Target, Craniofacial development protein 2-like from Eumetazoa: MNTRCTYLIVMGDFNAKVGCRKDNEALVGPFGGERNERRERLAAIAESRRLFVGNSFFKKRHGQRWTWISPNGETKNEIDYILCSHRRILKDVGVVGKAFTTGSDHRLVRAKIAIDAKVEK

Starting design, an 83-residue minibinder: GITVELEGLDAAPGPLPASARIRIAAEDRDGNRQEEEIEYRRRPNAPAEAVRRELPLRADPGLRITPEPEPRGNLDTLRITVN

Predicted complex (target, then binder):
Amino acid sequence: MNTRCTYLIVMGDFNAKVGCRKDNEALVGPFGGERNERRERLAAIAESRRLFVGNSFFKKRHGQRWTWISPNGETKNEIDYILCSHRRILKDVGVVGKAFTTGSDHRLVRAKIAIDAKVEK
Amino acid sequence: GITVELEGLDAAPGPLPASARIRIAAEDRDGNRQEEEIEYRRRPNAPAEAVRRELPLRADPGLRITPEPEPRGNLDTLRITVN
Repeated sequence: MNTRCTYLIVMGDFNAKVGCRKDNEALVGPFGGERNERRERLAAIAESRRLFVGNSFFKKRHGQRWTWISPNGETKNEIDYILCSHRRILKDVGVVGKAFTTGSDHRLVRAKIAIDAKVEK
Repeated sequence: GITVELEGLDAAPGPLPASARIRIAAEDRDGNRQEEEIEYRRRPNAPAEAVRRELPLRADPGLRITPEPEPRGNLDTLRITVN
């Protein structure tokens, strides 16, 4: 008897600006910033592993979306993501607080996940 | 239901940062809350290393959240099993 549910979370710097959903992509959401060529690799990873690109499913203002800032402070990109195997458990994905200062030019990304065992199938 | 909050740091390959941390906070429907921090160690030219954690929510004996880090190249992969 197996009553356990397993969820996969993949997070980190993908060095890709995923942008908004393109064409019929189901695993990229409708929200995002600028898109670049490198997003195609991220989209392929998401597709092949059935992982939702969490950040792209939640509307955020530009100042609350970027995850990386260039050394001169003039460029701000969204290149860090939290990917999840199940869309419905994601309640929020966003950038929290200021980037910590110990050698990092990235801001923290947070996911809020809600699981209800009575409705899991 | 269970609410889990995950806060992660960039674990991309490169000289810095030397480690990445993921804060996990979980709360069951009875209000029992557990917080844990998983630290990934980063070494030049090596995969990240992590320490497994459990978040035992004892007020609900059928509810156990086991975060299991599974580094895959330069990405932090976290498997969360809910009983």

The site centred on two target strands, Cys5 to Asp13 and Val109 to Ile115, along with Asp80 to Ile82 and nearby loops, including the one carrying His106. All structures and rankings here came from computational prediction, and none was measured at the bench.

### Candidate 1

G1F and I2Y put aromatic rings at the binder's N-terminus, while V82A trimmed strand 6. The starting design had no reliable placement on the target, so the old residues had no assignable contacts. This candidate ranked worse. It was also unplaced, leaving the drop unexplained.

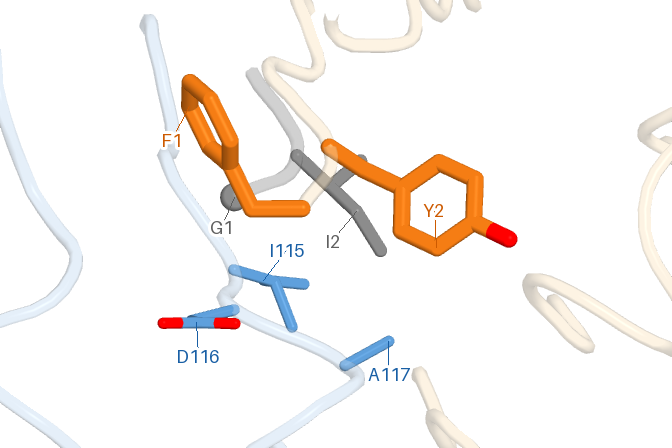
I2Y and G1F near target Ile115, Asp116 and Ala117, with old side chains gray, new ones orange and target residues blue. Dashes in these pictures mark polar contacts in a single prediction; the text counts only contacts that most of the models share.

### Candidate 2

V4F and L6W enlarged two hydrophobic residues in strand 1 of the starting design. The result ranked worse, and no dependable interface emerged to show why.

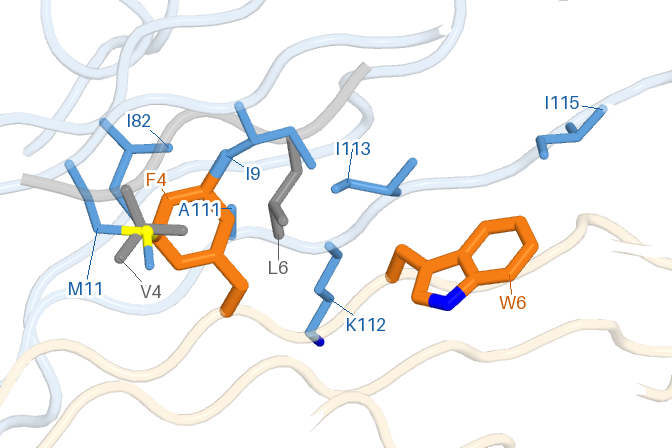
V4F and L6W near target Ile9, Met11 and Ile113, with the old binder overlaid on the new pose.

### Candidate 3

L78Y, R79Y and V82A gave strand 6 two tyrosines and a smaller end. The candidate ranked worse than the start, with its docking still uncertain.

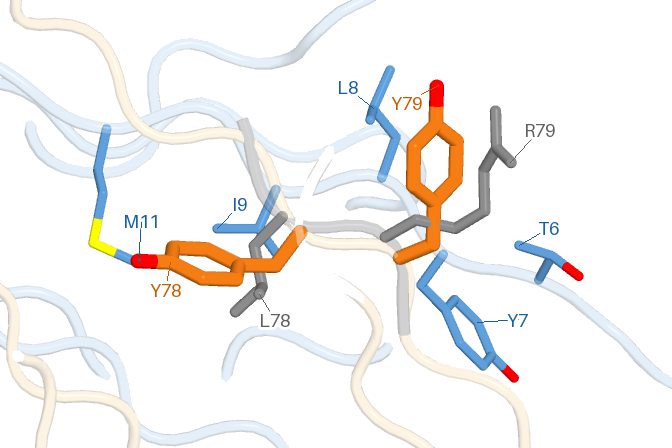
L78Y and R79Y beside target Thr6 through Ile9 and Met11.

### Candidate 4

E7K reversed a charge in strand 1, R72H altered strand 5, and L78M put a more flexible side chain in strand 6. Together they ranked worse, again without trustworthy contacts to interpret.

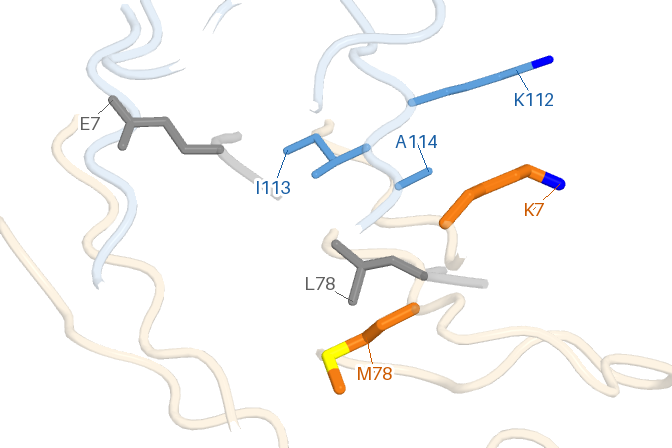
E7K and L78M with target Lys112 through Ala114, the old binder overlaid on the new pose.

### Candidate 5

L6I, G8L and D10Q changed alternating positions along strand 1 of the starting design. This ranked far better and became the current lead.

Binder Ile6 lay against target Ile9 and Met11, and binder Leu8 against target Met11, Gly12 and Val109. Their backbones hydrogen-bonded to target Ala111 and Val109, respectively. Binder Gln10 hydrogen-bonded to target Asp80 and touched His106. Replacing glycine probably steadied the strand and added hydrophobic surface, while the neutral amide may have avoided repulsion from Asp80. No substitution was tested alone.

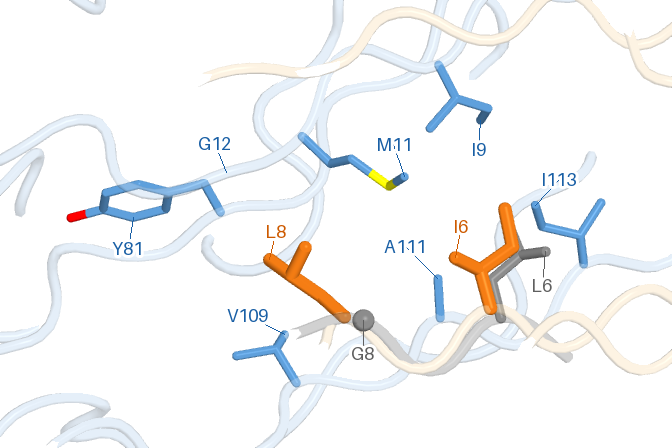
L6I and G8L among target Ile9, Met11, Gly12, Val109 and Ala111.

### Candidate 6

L9Q replaced a leucine resting on target Leu108, and R21L replaced a strand 2 arginine with no lasting target contact. The pair ranked far worse than the current lead.

The binder docked differently, with its Gln9 backbone bonded to target Ile113 and Ile115, and its Leu21 backbone to target Cys5 and Tyr7. Losing a hydrophobic anchor may have let strand 1 slip.

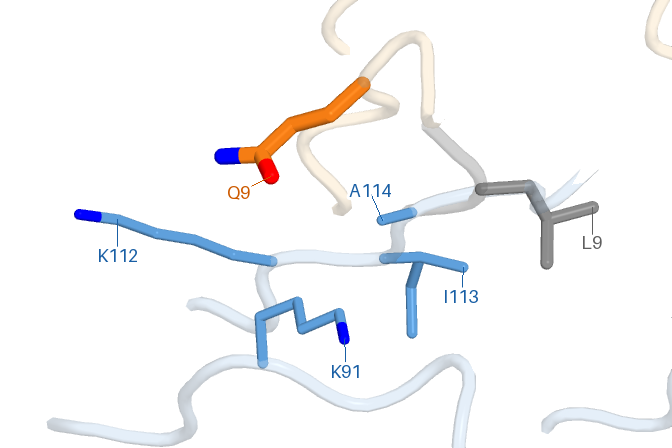
L9Q near target Lys91 and Lys112 through Ala114, with the old binder overlaid on the new pose.

### Candidate 7

I6L changed the branching of a side chain touching target Ile9 and Met11, while L16E charged a loop outside the interface. The ranking was essentially unchanged, and neither was kept.

Binder Leu6 retained the backbone bond to target Ala111 and touched Ile9 and Ile113, while binder Ile22 picked up target Met11. The packing seemed merely redistributed.

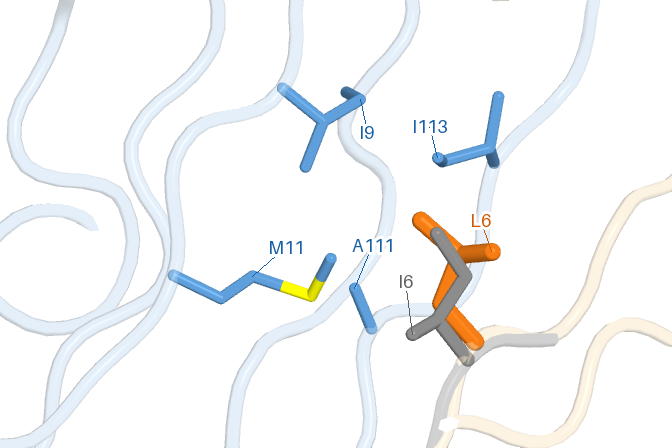
I6L beside target Ile9, Met11, Ala111 and Ile113.

### Candidate 8

E7D shortened a glutamate salt-bridged to target Arg110, L9Q replaced the leucine on target Leu108, and P71A changed a noncontacting strand 5 proline. This candidate ranked far worse.

In a different pose, binder Asp7 met target Lys112 and Ile113, and binder Gln9 only grazed target Ala114. Strand 1 had apparently slid out of register, as it had with the earlier L9Q.

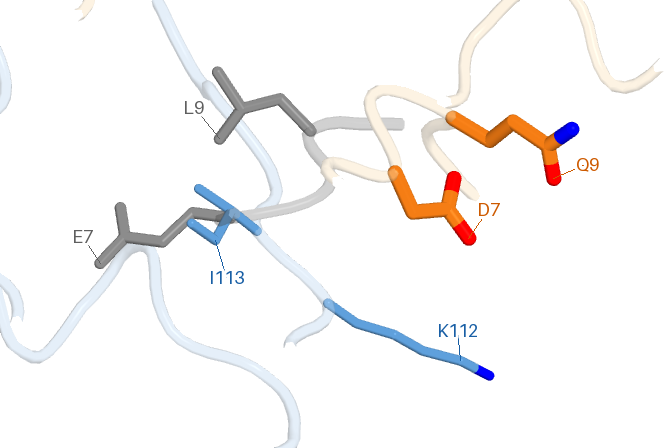
E7D and L9Q near target Lys112 and Ile113, with the old binder overlaid on the new pose.

### Candidate 9

L8E put an acid where leucine had covered target Met11, Gly12 and Val109. Q10D replaced the amide bonded to target Asp80, and P13A removed a proline brushing target Ser104. The combination ranked worse.

Binder Glu8 kept only target Met11 and lost its backbone bond, while binder Asp10 just reached target Leu108. Negative charge probably suited neither the hydrophobic patch nor the neighbourhood of Asp80.

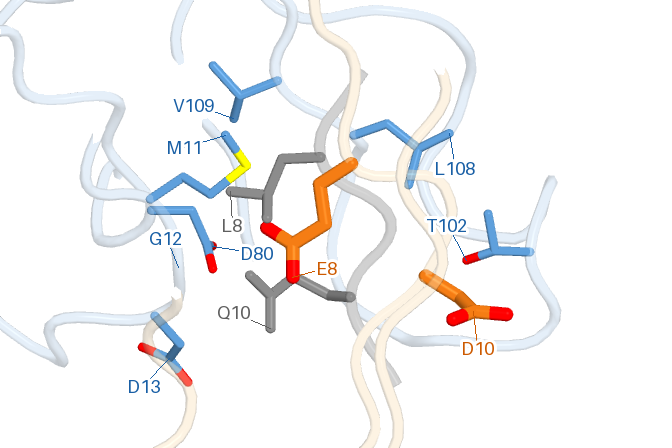
L8E and Q10D near target Met11, Asp13, Asp80, Leu108 and Val109.

### Candidate 10

I2V shortened a residue backbone-paired with target Ile115, E7K reversed the charge facing target Arg110, and P61N changed a noncontacting loop. It ranked worse.

The binder relocated, placing its Val2 on target Asp80 and its Lys7 along target Ala111 to Ile113. Losing the attraction to Arg110 may have contributed.

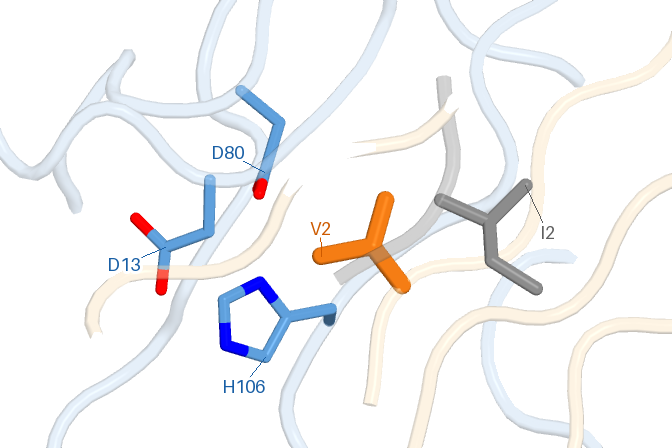
I2V near target Asp13, Asp80 and His106, with the old binder overlaid on the new pose.

### Candidate 11

R79Y replaced an arginine hydrogen-bonded to target Thr6. V82H replaced a valine that touched target Ile115 and paired with the Cys5 backbone. The design ranked far worse and could no longer be placed reliably. Strand 6 may have had little room for rings, though no contacts remained to confirm that.

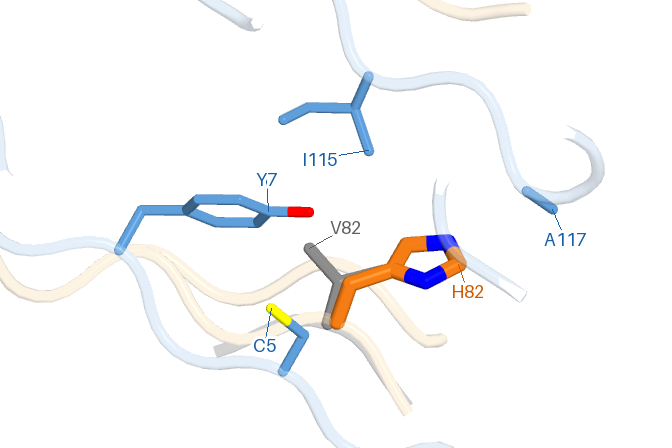
V82H near target Cys5, Tyr7, Ile115 and Ala117.

### Candidate 12

L16E, in the noncontacting loop, came with I80L, where isoleucine had met target Tyr7 through both packing and backbone bonding. This ranked better, and both entered the current lead.

Binder Leu80 kept only the backbone bond. The pose shifted, bringing binder Val4, Glu7 and Gln10 against target Ile113, Leu108 and Asp13, respectively. The benefit plausibly came from strand 1 seating more closely.

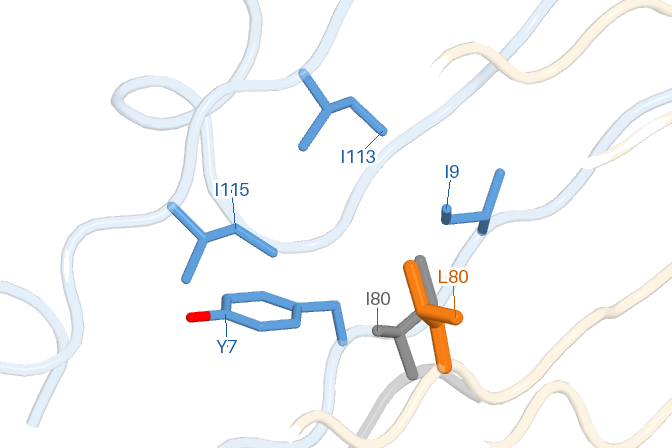
I80L among target Tyr7, Ile9, Ile113 and Ile115.

### Candidate 13

T3I replaced a threonine skimming target Ile113 and Ala114, and L9K charged a position now resting on target Thr102. These ranked worse than the current lead.

The pose changed, with binder Ile3 on target Leu108 and Arg110, and binder Lys9 by target Ile115 and Asp116, near the like-charged Lys91. Moving the hydrophobic side chain along the strand may have favored another alignment.

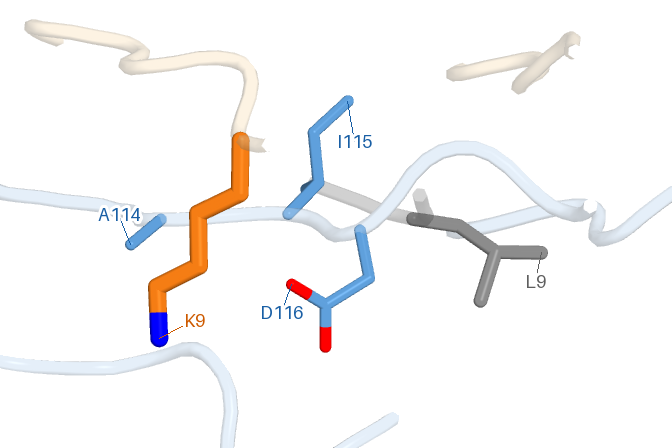
L9K near target Ala114 through Asp116, with the old binder overlaid on the new pose.

### Candidate 14

R21L and E35V changed noncontacting residues in strands 2 and 3, while T77V replaced a threonine lying on target Leu8 and Val10. The candidate ranked better, and all three were carried forward.

Binder Val77 kept the same partners, with a methyl that probably suited them better than a hydroxyl. Binder Leu9 gained target His106, and binder Gln10 gained packing on target Gly12 and Asp80, though binder Leu8 and Ala12 lost target Gly12 and Ser104, respectively. The other substitutions could also have helped through the fold.

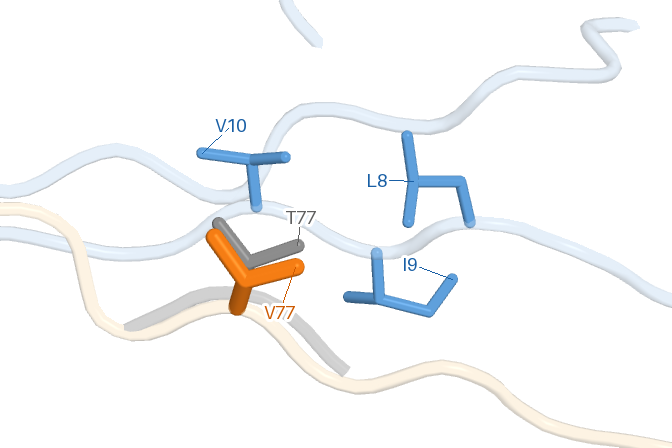
T77V beside target Leu8, Ile9 and Val10.

### Candidate 15

I6L altered the residue on target Ile9 and Ile113, and L80I restored isoleucine opposite target Tyr7. This pairing ranked worse.

Both positions kept their contacts. Elsewhere, the packing just gained by binder Leu9 and Gln10 disappeared, although binder Glu7 regained its salt bridge to target Arg110. Branching may have subtly affected how the binder sat.

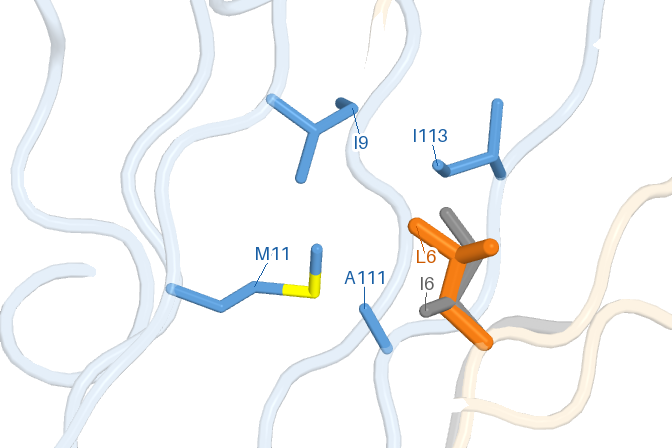
I6L with target Ile9, Met11, Ala111 and Ile113.

### Candidate 16

I6L, at that same contact, was combined with L9Q, which replaced a leucine nestled among target Thr102, Ser104, His106 and Leu108. The result ranked far worse.

In a different pose, binder Leu6 lost the backbone bond to target Ala111, and binder Gln9 moved to target Lys112 through Ala114. Every polar replacement of binder Leu9 had accompanied redocking, suggesting an anchoring role, although none was made alone.

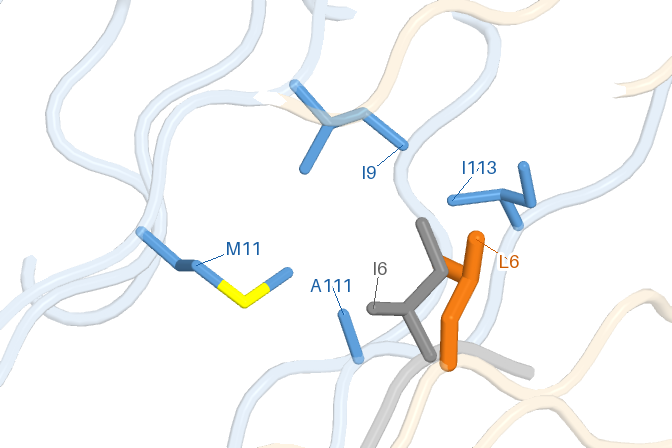
I6L shown near target Ile9, Met11, Ala111 and Ile113.

### The final design

Candidate 14 was the overall best, carrying L6I, G8L, D10Q, L16E, R21L, E35V, T77V and I80L. It ranked far better than the start and had a confidently predicted interface.

Its sequence: GITVEIELLQAAPGPEPASALIRIAAEDRDGNRQVEEIEYRRRPNAPAEAVRRELPLRADPGLRITPEPEPRGNLDVLRLTVN

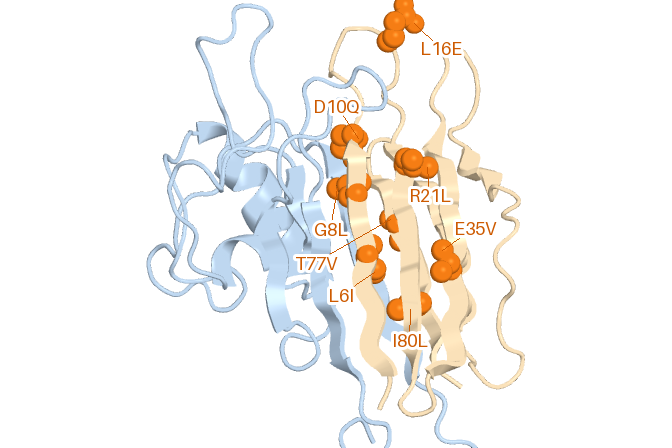
The final complex, with the target pale blue, the binder pale orange and side chains that differ from the start as orange spheres.

The predictions favored a binder that paired backbones with both target strands: strand 1 along target Val109 to Ile115, and strand 6 along target Cys5 to Met11. Aliphatic side chains carried much of the packing. Binder Val4, Ile6, Leu8 and Leu78 covered the patch formed by target Ile9, Met11, Ile82 and Ile113, while binder Val77 met target Leu8 and Val10. The preferred binder also had Leu9 against the target's His106 loop, a neutral Gln10 beside target Asp13 and Asp80, Glu7 near target Arg110, and Leu80 and Val82 beside target Tyr7.

The changes to avoid, all judged in combinations, were polar residues at binder position 9, acids at 8 and 10, a shortened or reversed charge at 7, and rings at 79 and 82. Several lower-ranked candidates still formed backbone bonds in other alignments, so the predictions appeared to favor side chains that held the strands in this particular register.